A glycine, with no side chain to cover its backbone, sits just ahead of a proline in a helix of the target, a hemerythrin-like domain-containing protein from Actinomycetes. A 77-residue minibinder is modelled against this site.

Target: MTTLAQALQQEHVDIDAGIDGEGTMLDAIAALRRHIYLEEELLFPPLREAGMLGPVMVMLLEHGQMWHLMDELEPILREDPADPRIGSLRRDLVAQIEAHNPKEEMILYPQADTALDEESSSELRDFLEAGSMPDGWVCDRA

Starting binder: SIKITAEEVIEIIKDLGEQMGASEEDVPLGIRLFEELAKNPNDPDAYRKVKKILKKHRDNLYIQSILTVLKVYLEQQ

Co-folded model of the target and the binder:
Amino acid sequence: MTTLAQALQQEHVDIDAGIDGEGTMLDAIAALRRHIYLEEELLFPPLREAGMLGPVMVMLLEHGQMWHLMDELEPILREDPADPRIGSLRRDLVAQIEAHNPKEEMILYPQADTALDEESSSELRDFLEAGSMPDGWVCDRA
Amino acid sequence: SIKITAEEVIEIIKDLGEQMGASEEDVPLGIRLFEELAKNPNDPDAYRKVKKILKKHRDNLYIQSILTVLKVYLEQQ
């Protein structure tokens, strides 16, 4: 069984690859929104309880910034995948992810396997495997 | 939405320093940056100074995290 930290980091790897791929960006955006949901609803509350107030707040704020970029990028991609605005928006999103993900991987994710109790860990693992973001959910700082 | 207070920004700067293992000089730098920007939130000279510091510390995750918080605080003013 992989650790929670390893499983969470693997989702970052898969999302990043999809953002870079032709024809995969819309699916990667959906995966990124789902990943933000699982963090804000299942991972961050126990991390906050364990004392990681500042790091969690920074992640929430950065999620909001990423959410706005995704909101801008998604309809453009659906209407015209060759739209010239896509390149710059993709680069902005990639830059935001590149600044964001290392902080989670180095500071927050290592704490997941000790801060979450058995029930919370099981809930997070179930979501990682087959969970879906509720329709209409929006991240805390969007 | 809920505004971040100046006291909360200071607490976040210090907590981030502890959690991220920031150097002894970086936490006071983060506090000074916040205090300078909060004093004159619309002063373009203050933003220019912050931009220089960001460029100098572009590989410093702690400083980058501080600037995220400062940006949001200033946008709420």

Every structure and effect on binding here is predicted by computation, not measured. Mutations are in the binder, and each mutant is compared with the working design, the best so far.

## D15N

Binder D15, in helix 1, rests on target G54 and hydrogen-bonds to its backbone. What happens without the charge?

D15N is favored by the calculation and becomes the working design. N15 bonds to the backbone of target G51, L53 and G54, probably because an amide can donate hydrogen bonds, unlike a carboxylate.

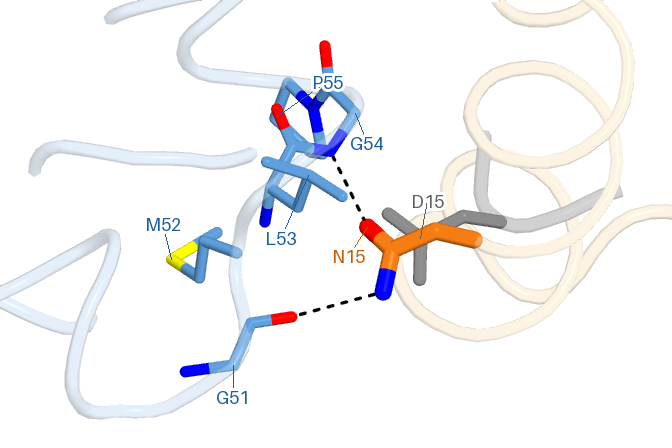
D15N beside target G51 to P55, with the old side chain gray, the new one orange and the target blue. The close-ups each come from a single predicted structure, whose polar contacts are dashed; the text goes by what most predictions agree on, which may be fewer bonds.

## S65I

Binder S65, in helix 4, touches target V58. Does a hydrophobic isoleucine suit that neighbor?

The mutant ranks far lower, with no reliable pose. Branching next to the backbone may fit poorly here.

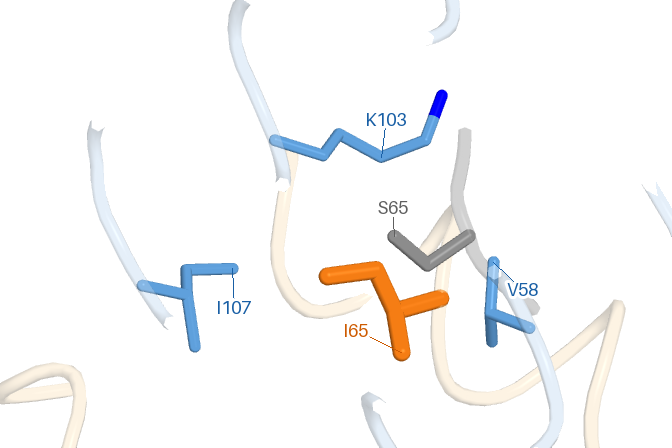
S65I with target V58, K103 and I107.

## I12N

Binder I12, in helix 1, lies against target M57. Can a polar residue serve?

I12N is strongly disfavored. N12 still reaches M57, but binder N15 loses its bonds to G51 and L53, and binder I4 leaves target L61. Hydrophobic packing here may steady the neighboring contacts.

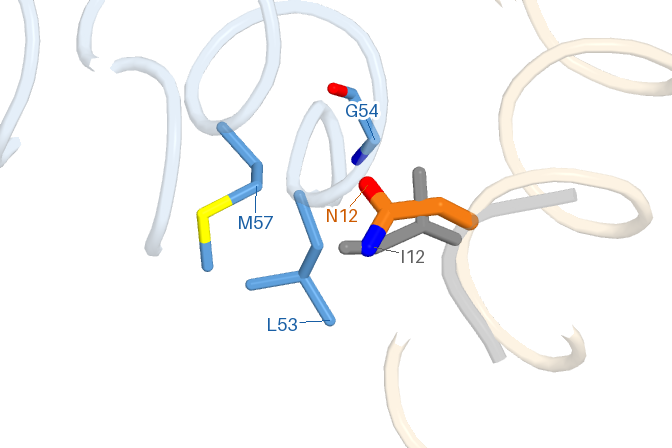
I12N with target L53, G54 and M57.

## N15Q

Binder N15 bonds to the target backbone around G54. How does a longer amide fare?

It ranks far lower and yields no trustworthy pose. The extra methylene probably carries the amide past its partners.

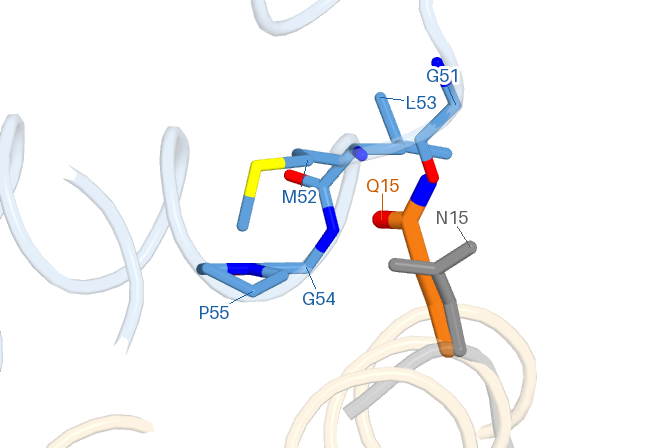
N15Q laid onto the earlier pose, beside target G51 to P55.

## L16M+L61P

Binder L16, in helix 1, covers target G54, P55 and V58, while binder L61, in helix 4, meets target M106. What do methionine and proline do?

The pair is computed to be very unfavorable. M16 keeps the same partners, but P61 only grazes target K103, and binder T68 loses V58 and E62. Proline may distort helix 4, though neither mutation is tested alone.

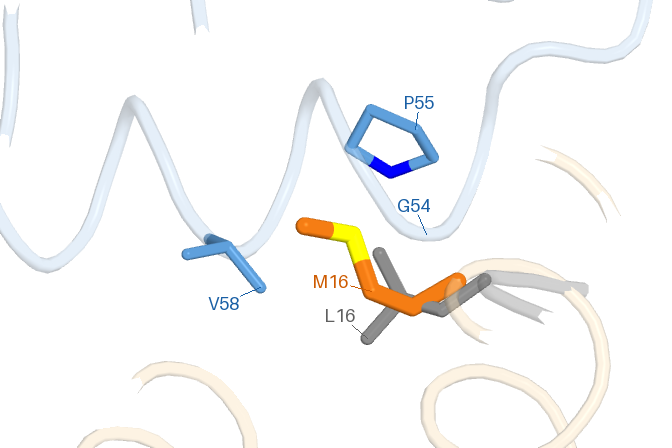
L16M with target G54, P55 and V58.

## S65Y

Binder S65 has target V58 as its partner. Is there room for tyrosine?

The ranking is essentially unchanged, and the working design keeps serine. Y65 spreads over target P55, V58, M59, K103 and I107 and bonds to the K103 backbone. Losses elsewhere, including binder N15's bond to G51, may cancel the gain.

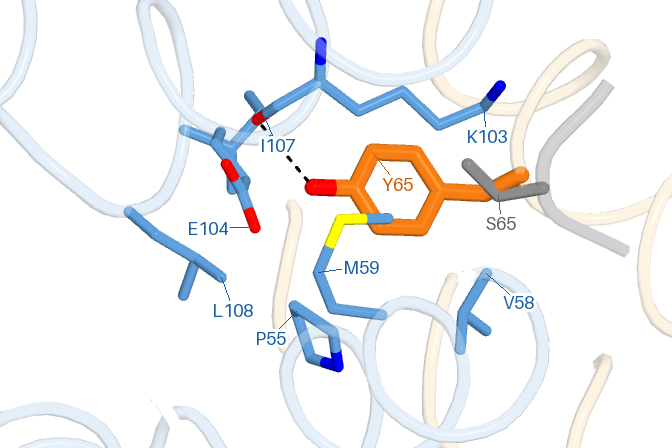
S65Y with target P55, V58, M59, K103 and I107.

## I4Y

Binder I4, in the opening loop, leans on target L61. How does an aromatic ring compare?

The calculation strongly disfavors I4Y and finds no dependable pose. The ring may be too bulky.

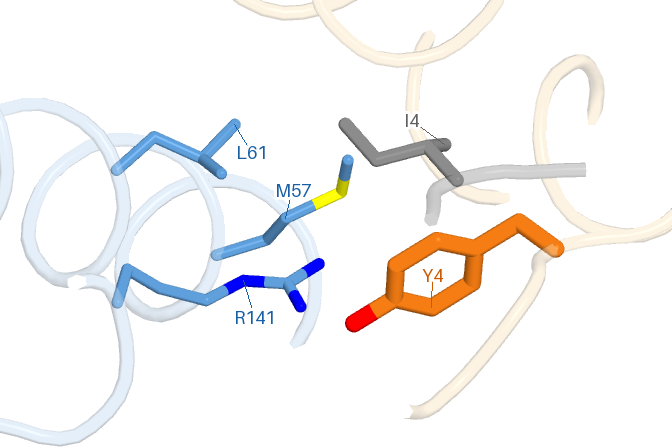
I4Y with target M57, L61 and R141.

## V72I

Binder V72, in helix 4, also contacts target L61. What does one more carbon do?

V72I ranks far lower. The contact survives, but binder I4 loses target L61 and binder T68 loses V58, suggesting that the added bulk shifts the binder.

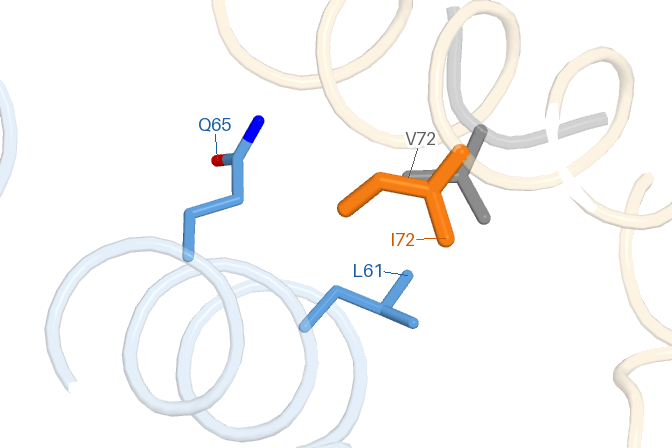
V72I with target L61 and Q65.

## I4V+K71L

Binder I4 touches target L61, and binder K71, in helix 4, just brushes target Q65. What follows from shortening one and making the other hydrophobic?

The result is computed to be very unfavorable, with no credible pose. Either mutation could be responsible.

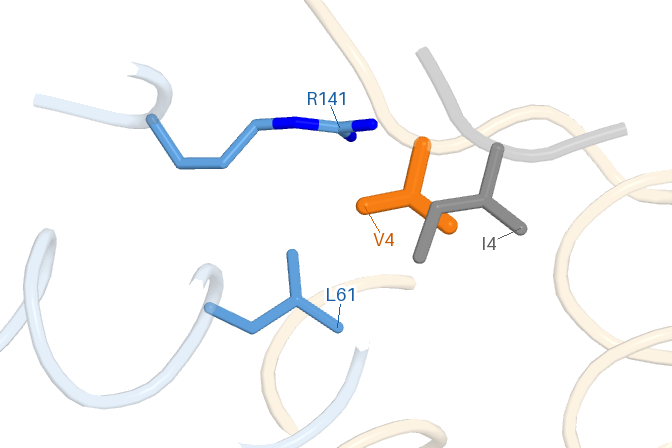
I4V with target L61 and R141.

## I4L

Binder I4 still sits against target L61. Does its isomer leucine behave differently?

I4L ranks higher and joins D15N in the working design. L4 only skims target M57 and L61, so the contacts do not explain the gain.

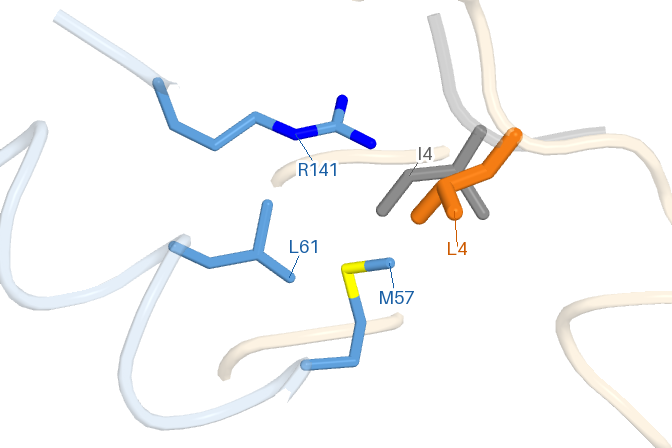
I4L with target M57, L61 and R141.

## N15W

Binder N15 nestles against target L53 and G54, bonding to their backbone and that of G51. Can tryptophan take over?

It is heavily disfavored, and no convincing pose emerges. A large ring probably cannot reproduce the small amide's close bonding.

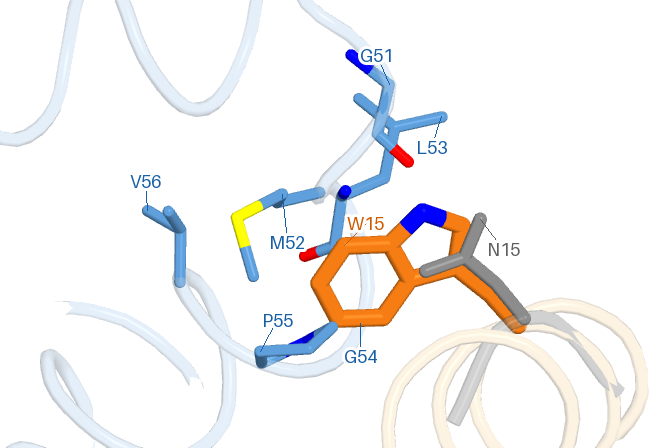
N15W laid onto the earlier pose, beside target G51 to V56.

## S65V

Binder S65 adjoins target V58. How does a compact hydrophobic residue fare?

S65V ranks far lower, without a reliable pose. Since tyrosine is tolerated, size alone is an unlikely cause; the beta-branching shared by valine and isoleucine is a better candidate.

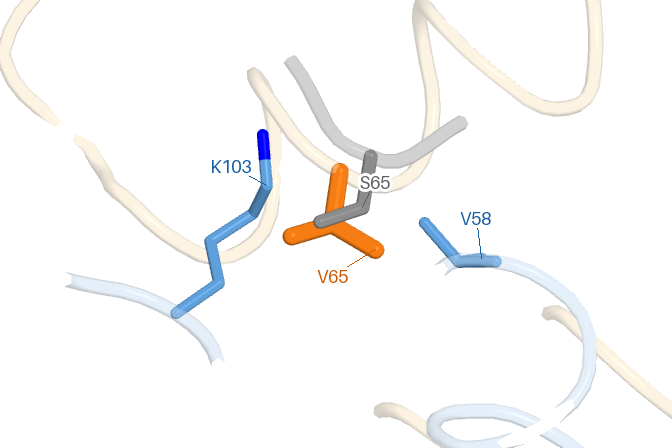
S65V with target V58 and K103.

## I12F+M20F

In helix 1, binder I12 touches target M57 and binder M20 touches target I107. What if both become phenylalanine?

The calculation disfavors the pair. F12 adds target G54 and V58, and F20 adds P55 and K103, but binder N15 loses its bonds to G51 and L53. One or both rings may nudge the helix out of position.

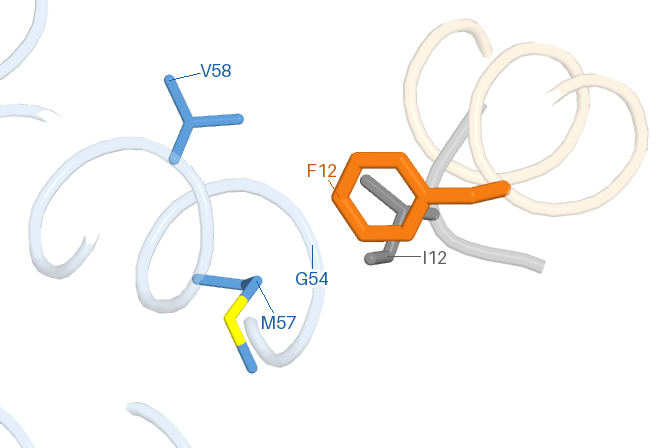
I12F with target G54, M57 and V58.

## Q19R+S65D

Binder Q19, in helix 1, bonds to the target G51 backbone and touches M52 and P55; binder S65 meets target V58. What do charges bring?

This mutant ranks lower. R19 keeps the bond, and D65 forms a salt bridge with target K103 but sits near negatively charged E62. Binder T68 loses its bond to E62, and binder L61 leaves M106. Repulsion may contribute, though the mutations' effects cannot be separated.

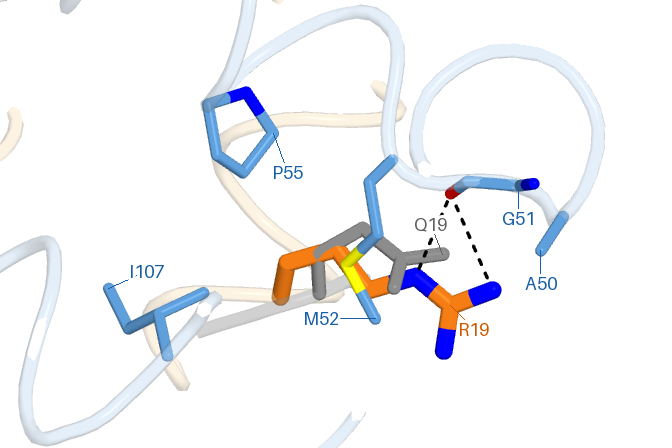
Q19R with target G51, M52 and P55.

## T68Y

Binder T68, in helix 4, contacts target V58, L61 and E62 and hydrogen-bonds to E62. Can tyrosine's hydroxyl substitute?

T68Y is computed to be highly unfavorable, leaving the pose uncertain. The ring probably crowds this spot and puts the hydroxyl too far out.

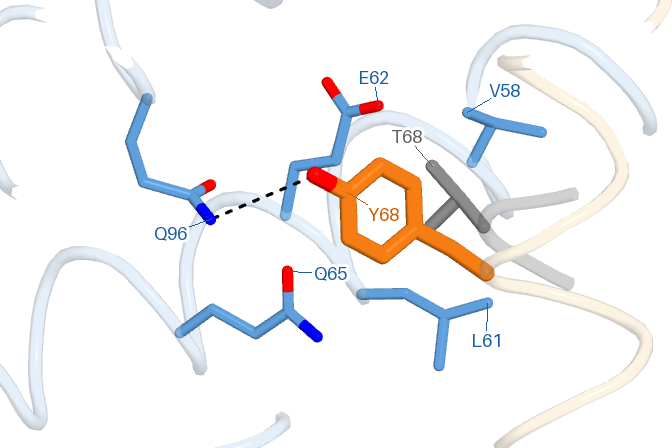
T68Y with target V58, L61 and E62.

## Q19N+H57E

Binder Q19 bonds to the target G51 backbone, while binder H57, in a loop, has no lasting target contact. What do a shorter amide and an acid do?

The pair is favored and enters the working design. N19 keeps the G51 bond and contacts with M52 and P55, while E57 has no consistent partner. The contacts do not explain the gain, and neither mutation can be credited alone.

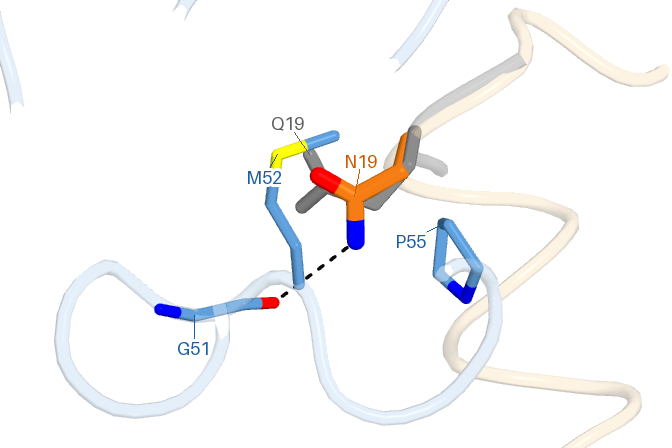
Q19N with target G51, M52 and P55.

## What this target wants

The best design, I4L+D15N+Q19N+H57E, ranks far higher than the start and has a confidently predicted interface.

Final binder: SIKLTAEEVIEIIKNLGENMGASEEDVPLGIRLFEELAKNPNDPDAYRKVKKILKKERDNLYIQSILTVLKVYLEQQ

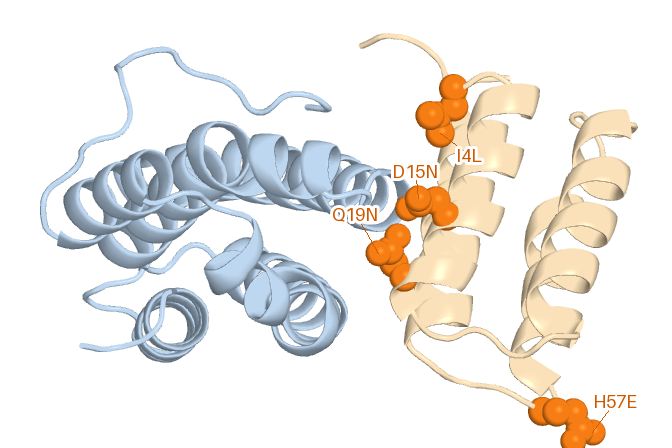
The final complex, with the target pale blue, the binder pale orange and side chains that differ from the start as orange spheres.

The predictions favor short amides facing the target backbone from G51 to G54: asparagine specifically at binder position 15, and asparagine at 19 as tested alongside E57. Around them, the binder's nonaromatic hydrophobic residues carry the packing: I12 on target M57, L16 on G54, P55 and V58, M20 on I107, L61 on P102, K103 and M106, and V72 on target L61. Binder T68 supplies a compact hydroxyl for target E62, serine suffices at 65, and leucine is preferred at 4. The binder's first two residues hydrogen-bond to target A142 and R141.

The predictions argue against beta-branched residues at binder position 65, asparagine at 12, longer side chains at 15, tyrosine at 4 or 68, and isoleucine at 72. Extra contact area brings no computed benefit in the mutants that also lose N15's bond to target G51.